User: What surface does this antibody Fv cover on its target, an Immunity protein 30 domain-containing protein from Bacteroidales?

Target: MNTNEIISKINNANLQSQEDLQKVESDLIIQDNTLIEPLFKLLERFPFFNFGNPGNIVRYLERFANEVYVPLLYDSVRREPTEYNVWMVNRYLNTLDNTEKAEGIMILEEALQKDIDEGVKEWINDFLEEQKDE

Starting binder: VH: QVQLVQSGAEVKKPGSSVKVSCKASGGSLSYYVISWVRQAPGQGLEWMGGIFPITGTTNYAQKFQGRVTITADESTSTAYMELSSLRSEDTAVYYCARSRRFGVGGLDDLNVWGQGTLVTVSS VL: AIRMTQSPSSVSASVGDRVTITCRASQGIDYQLAWYQQKPGRAPKLLISTTDYLKSGVPSRFSGGGSGRGFTLTISSLQLEDFATYYCQQDYSTPYTFGQGTKVEIK

Folding the sequences together gives this model.
Amino acid sequence: MNTNEIISKINNANLQSQEDLQKVESDLIIQDNTLIEPLFKLLERFPFFNFGNPGNIVRYLERFANEVYVPLLYDSVRREPTEYNVWMVNRYLNTLDNTEKAEGIMILEEALQKDIDEGVKEWINDFLEEQKDE
Amino acid sequence: QVQLVQSGAEVKKPGSSVKVSCKASGGSLSYYVISWVRQAPGQGLEWMGGIFPITGTTNYAQKFQGRVTITADESTSTAYMELSSLRSEDTAVYYCARSRRFGVGGLDDLNVWGQGTLVTVSS
Amino acid sequence: AIRMTQSPSSVSASVGDRVTITCRASQGIDYQLAWYQQKPGRAPKLLISTTDYLKSGVPSRFSGGGSGRGFTLTISSLQLEDFATYYCQQDYSTPYTFGQGTKVEIK
């Protein structure tokens, strides 16, 4: 109910089952900008967890205005590239004209240079190929 | 750009088996689910099953359980689908397709398809 | 297994028309619904993932919507190249079933 209590629940969540995820998701009723960064950090803490396709966490984050959402998404990828946050960058790139994609492409290219999971690297390369103007 | 290249058309007699190959080029099968989908002449698409090559985990549609075997060879980036005890109603184009996987149970959509392999079952 | 039912089975329309195809699931599938386009003799092509997410290179005249059990694909202004058969598919639980297809014919 209280935003600070929701943030605390997100920050302390230990996801071991889909039931654990549902408890976090049940608190995501009101659009509140202060929840954005805690939720990105949740995705970063559990990089191999099934949040859905794309799931309620991703859909909640994607409802925020791009002026707020996109910078925090890019910060998330810079901190810790994961299956979900690199996919969210590609989802965003798909909404842009080719002339607007440079920053998102650079974010993905920078992520490739990090010591990251091989599966995440393969997805980033796949996304970069998808974004080539063909 | 990743491509899935399938083996050529086959003509089979009832009661025999067919094994269709699907080779990835310009990309990998690792960290992706490889699905097999068939389409009988003039009919819709039918999902048969899939494999996650890293773990070897397979799922089959109940209709094909016991007759279909899906395998993958990561060293050659090739997936295989074998269908046994063929009948005339198994005449179809067989497609392989690749999708992303999220965690243990998640599946993304089939965004890369092979060209299809026509299997004709006739006596 | 989850049944996916498309309607209509076929539609005849003119260039410039709005075409809407519906897909219903026999149980709730959240947003886990994709749309494919297939032209004769070719493999299906993914158009939309997760209900409403256009894939790269798909024209903006295509849009998707819905949730739970009811979903739509809309072509806002039909073009000659849109003549094809369209399929929905759920990826909520195995077997990942397709709808029976909707054939869009240009008058």

Advisor: It covers a mostly helical surface that mixes aromatic and charged side chains. Every structure and binding effect here is a computational prediction, not a measurement. HC and LC mark the binder's heavy and light chains, each numbered sequentially, and the baseline is the best design so far.

User: LC Y53 lies against target R91 and N94 and hydrogen-bonds to the R91 backbone. Is binding impaired by LC Y53L?

Advisor: Yes, predicted binding is severely impaired, so the baseline stays. The design has no reliable placement on the target. Leucine probably lacks the reach and flat face that suit those side chains, and it has no hydroxyl.

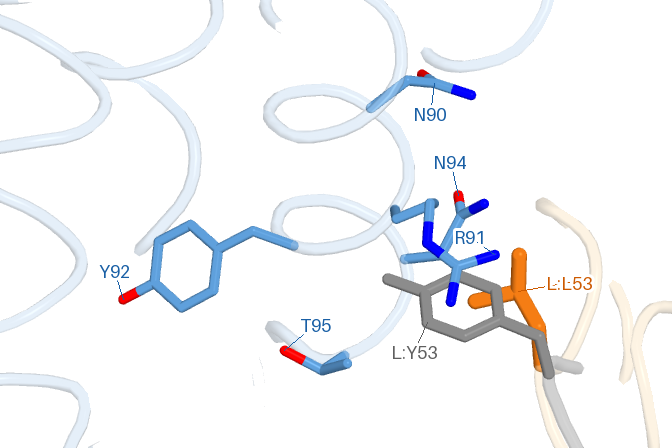
LC Y53L near target R91 and N94, with the old side chain gray, the new one orange and target residues blue. Throughout, dashed lines are the polar contacts of just the one model drawn; a bond that most other predictions lack is treated as absent in the text.

User: LC Y31 rests on target R59. What would you expect from LC Y31I?

Advisor: Expect weaker binding, so tyrosine stays. The new contacts are uncertain, but an aromatic ring may cover arginine's flat charged group better than a branched side chain does.

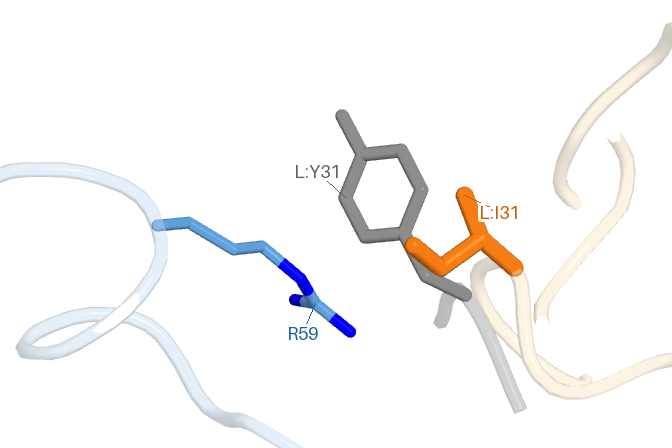
LC Y31I beside target R59.

User: HC Y31 covers target E118, G119 and E122. Is HC Y31A likely to make the binder stickier?

Advisor: No, it is predicted to be far less sticky and is dropped. No clear binding arrangement emerges. Glycine leaves room for a ring to lie close to the target helix, and alanine is probably too small to fill it.

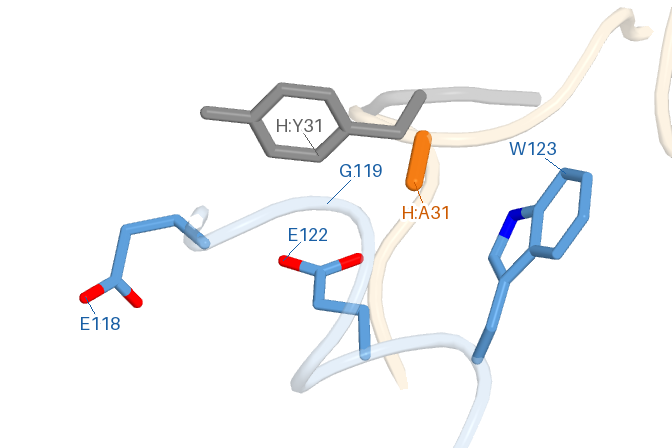
HC Y31A laid onto the baseline pose, near target E118, G119 and E122.

User: HC Y32 grazes target E122, W123 and D126. How should HC Y32M compare with the baseline?

Advisor: Binding is predicted to be impaired, so the baseline holds. Methionine cannot be placed with confidence, and tyrosine's light contacts do not readily explain the loss.

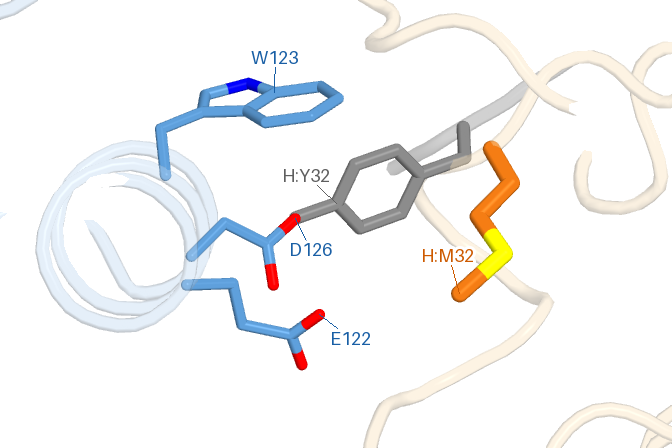
HC Y32M near target E122, W123 and D126.

User: Take HC Y32K at that same spot, HC G106Q where glycine brushes target N50, and LC Y31L where tyrosine meets target R59. Would this design bind less well?

Advisor: Yes, less well in the prediction, and none of the edits is kept. Its geometry is unresolved. Both tyrosines also fare poorly when replaced singly, but the blame here cannot be divided.

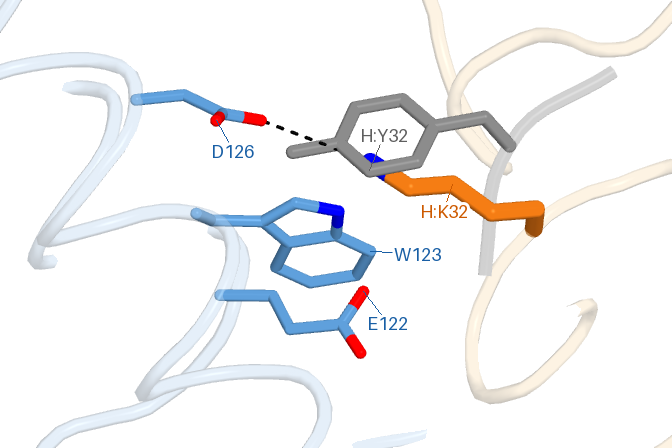
HC Y32K near target E122, W123 and D126.

User: HC Y31 sits over target E118, G119 and E122, while LC D30 has no steady partner. Would HC Y31N with LC D30V disrupt binding?

Advisor: Yes, modelled binding is badly disrupted, and both are discarded. There is no dependable structure to inspect. Losing the ring would fit the alanine result, though the LC edit may contribute.

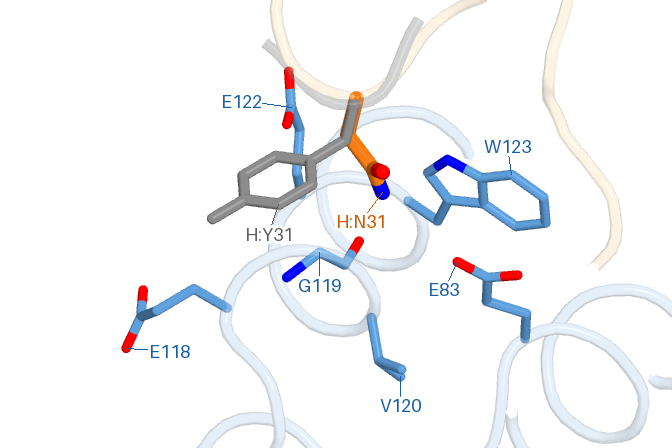
HC Y31N near target E118, G119, E122 and W123.

User: Neither HC V104 nor LC L54 touches the target consistently. Is binding impaired by HC V104R with LC L54Y?

Advisor: Not at all; predicted binding is enhanced, and both join the baseline. HC R104 leans on target F48 and forms a salt bridge with D117, while LC Y54 skims target N94. HC Y32 gains a hydrogen bond to the target E122 backbone, and LC Y53 loses its bond to the target R91 backbone. Arginine plausibly helps by reaching both a ring and an acid, but neither edit is tried alone.

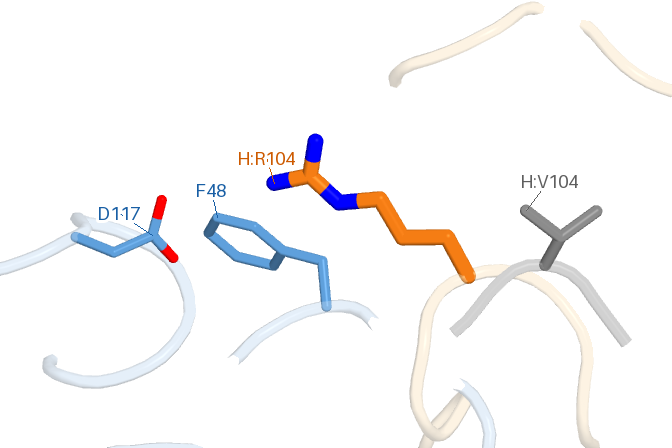
HC V104R with target F48 and D117.

User: HC R100 contacts target W123 and F127 and pairs with E130. HC F102 nestles among target N53, Y84, W87 and W123, and LC D52 pairs with target R59. What would you expect from HC R100I, HC F102H and LC D52W?

Advisor: Expect much weaker binding, so the baseline stands. The complex is too uncertain to read. Removing two salt bridges while putting a more polar ring into an aromatic patch could explain the result.

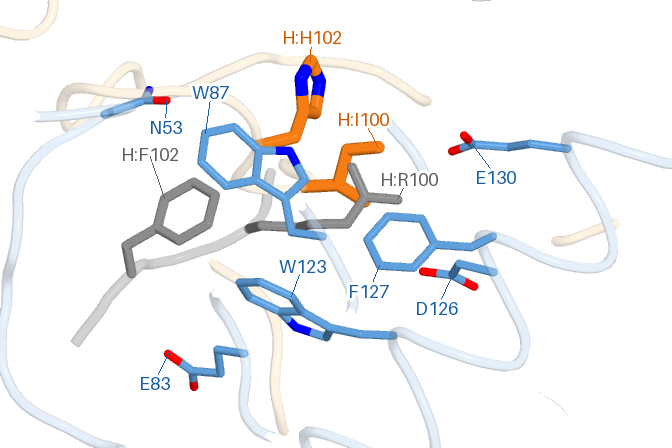
HC F102H and HC R100I laid onto the baseline pose, near target W87, W123, F127 and E130.

User: The HC G103 backbone hydrogen-bonds to target E83, and HC N111 just reaches target E130. Are HC G103I and HC N111Y likely to make the binder stickier?

Advisor: No, the pair is predicted to be much less sticky and is set aside. It finds no convincing fit. Isoleucine may strain a loop that relies on glycine's flexibility, or tyrosine may crowd its surroundings.

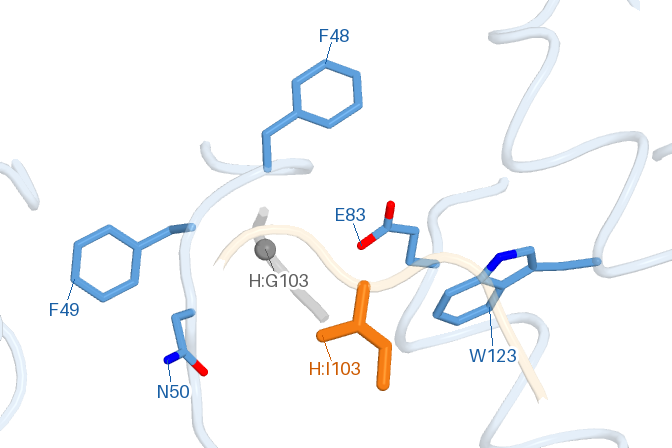
HC G103I laid onto the baseline pose, near target F48, E83 and W123.

User: HC G103 has that bond to target E83, and HC R104 engages target F48 and D117. Give the expected outcome of HC G103D with HC R104Y.

Advisor: Binding is expected to fall below the baseline, so neither is kept. HC D103 only brushes target F48, HC Y104 settles on target N50, and LC T50 gains a hydrogen bond to target R91. The E83 bond and D117 salt bridge disappear, suggesting that a more negative loop suits these target acids poorly.

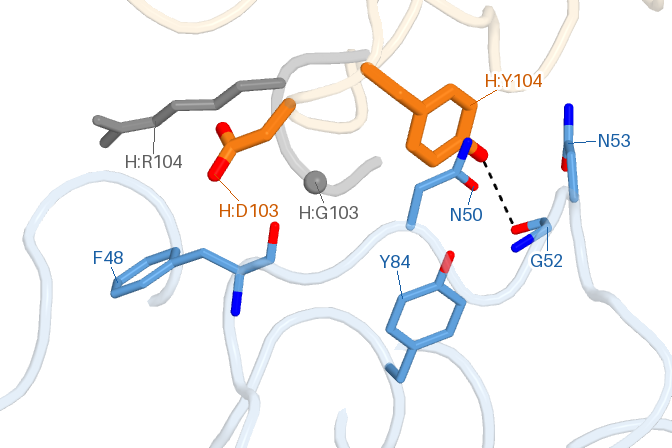
HC R104Y and HC G103D near target F48 and N50, with the baseline binder laid onto the new pose.

User: HC R100 still meets target W123, F127 and E130, HC R101 grazes target E83 and W123, and HC F102 occupies the aromatic patch. Would HC R100Y, HC R101P and HC F102L together bind less well?

Advisor: No, they are predicted to bind far better, and all enter the baseline. HC Y100 keeps the packing on target W123 and F127 and hydrogen-bonds to D126 and E130. HC P101 presses against target W123, and HC L102 retains phenylalanine's partners.

New hydrogen bonds link the HC Y31 backbone to target W123, LC T50 to target R91, and the LC G57 backbone to target E134. The HC Y32 bond to target E122 and the LC D52 salt bridge are lost. Tyrosine may suit the mix of rings and acids while proline steadies the loop, though their shares are unknown.

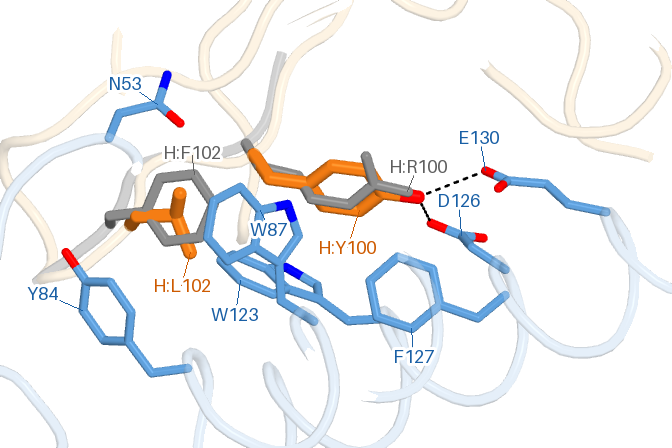
HC F102L and HC R100Y among target Y84, W87, W123, D126, F127 and E130.

User: HC P101 rests on target W123. HC D108 and LC S56 touch and hydrogen-bond to target W87 and E134, respectively. Would HC P101L, HC D108Q and LC S56P disrupt binding?

Advisor: Yes, computed binding weakens, and the baseline remains. HC L101 only skims target E83 and W123, HC Q108 bonds to target N53 instead, and LC P56 grazes target N94. LC G57 also loses its bond to target E134. Looser packing and lost hydrogen bonds are both plausible causes.

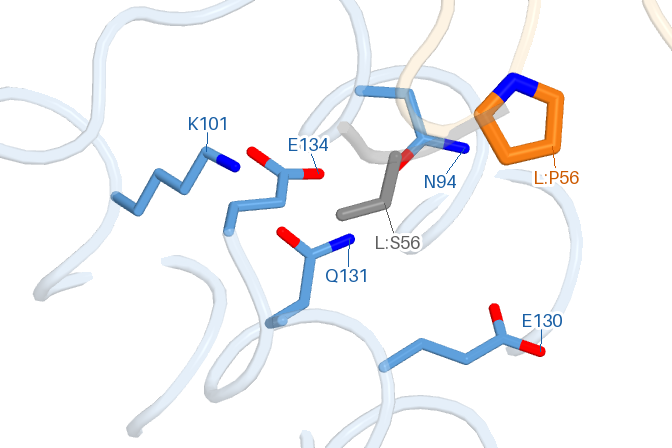
LC S56P near target N94, K101 and E134.

User: HC L102 contacts target N53, Y84, W87 and W123. LC Y53 now bonds to target E62 and lies against R91, and LC S56 bonds to target E134. Is binding impaired by HC L102P, LC Y53A and LC S56K?

Advisor: Yes, it is predicted to be impaired, so none carries forward. HC P102 keeps the aromatic partners but loses target N53, and LC A53 hardly reaches target R91. LC K56 lies along target E130 and Q131 and bonds to the Q131 and K132 backbones, but approaches the positive K101. HC Y100 gains packing on target D126, while LC G57 loses its bond to target E134. Charge repulsion and the missing tyrosine may outweigh the gains.

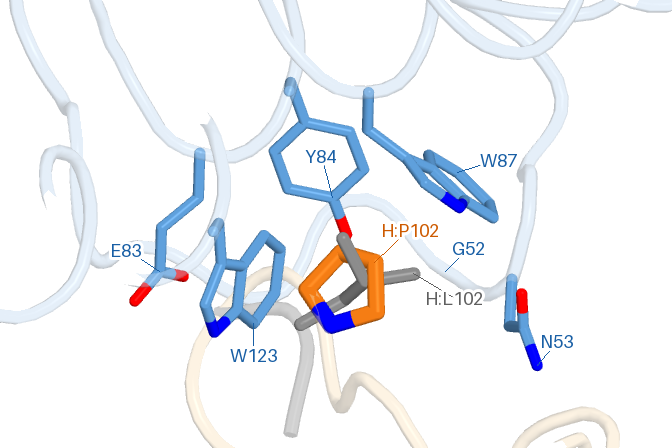
HC L102P among target N53, Y84, W87 and W123.

User: LC D91 hydrogen-bonds to target N53. What would you expect from LC D91F?

Advisor: Expect stronger binding, and this becomes the baseline. LC F91 only brushes target N53, which does not explain the gain. The benefit may be indirect, since HC D108 now hydrogen-bonds to target N53, and HC Q1 to target D133.

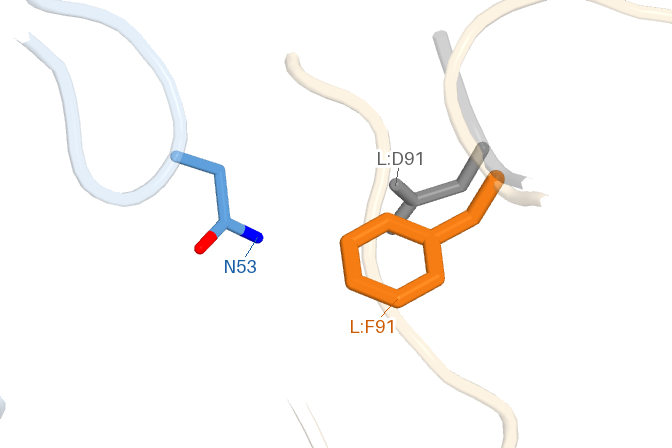
LC D91F beside target N53.

User: HC S28 hydrogen-bonds to target E122. Is HC S28T likely to make the binder stickier?

Advisor: No, predicted binding is about the same, so serine stays. Threonine trades the bond for packing on target E122. HC Y32 regains its bond to that residue's backbone, and HC Q1 loses its bond to target D133. These changes may roughly cancel.

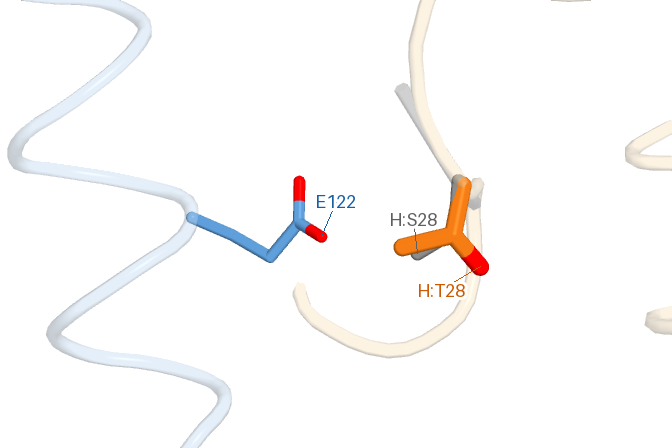
HC S28T beside target E122.

User: Which design is best overall, and what does this target want?

Advisor: The best carries HC R100Y, R101P, F102L and V104R with LC L54Y and D91F. It has a confidently modelled interface and is predicted to bind far better than the start.

Final binder: VH: QVQLVQSGAEVKKPGSSVKVSCKASGGSLSYYVISWVRQAPGQGLEWMGGIFPITGTTNYAQKFQGRVTITADESTSTAYMELSSLRSEDTAVYYCARSYPLGRGGLDDLNVWGQGTLVTVSS VL: AIRMTQSPSSVSASVGDRVTITCRASQGIDYQLAWYQQKPGRAPKLLISTTDYYKSGVPSRFSGGGSGRGFTLTISSLQLEDFATYYCQQFYSTPYTFGQGTKVEIK

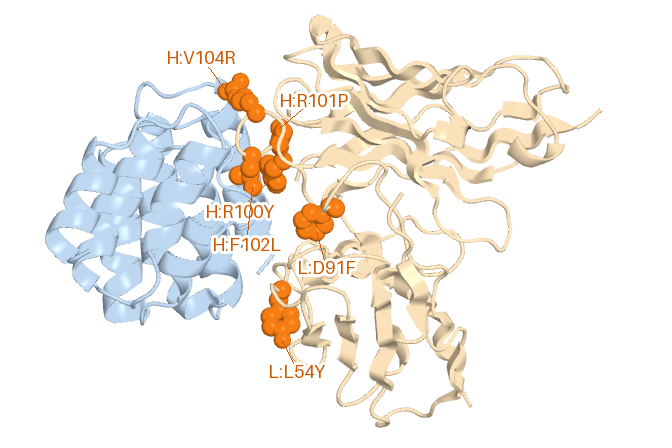
The whole final complex, with the target pale blue, the binder pale orange and side chains that differ from the start as orange spheres.

The predictions favor a third HC binding loop that fits target Y84, W87, W123 and F127, using a hydrogen-bonding ring at HC 100, proline at HC 101 and a sizeable hydrophobic side chain at HC 102. They favor complementing the surrounding acids, with positive HC R98 at target D126, positive HC R104 at target E83 and D117, the HC G103 backbone at target E83, and small, polar LC S56 at target E134.

They also favor keeping tyrosines at HC 31, HC 32, LC 31 and LC 53, where every design with a non-aromatic replacement fares worse. More tentatively, because these edits come in groups, they argue against bulk or negative charge at HC 103, histidine or proline at HC 102, and lysine or proline at LC 56.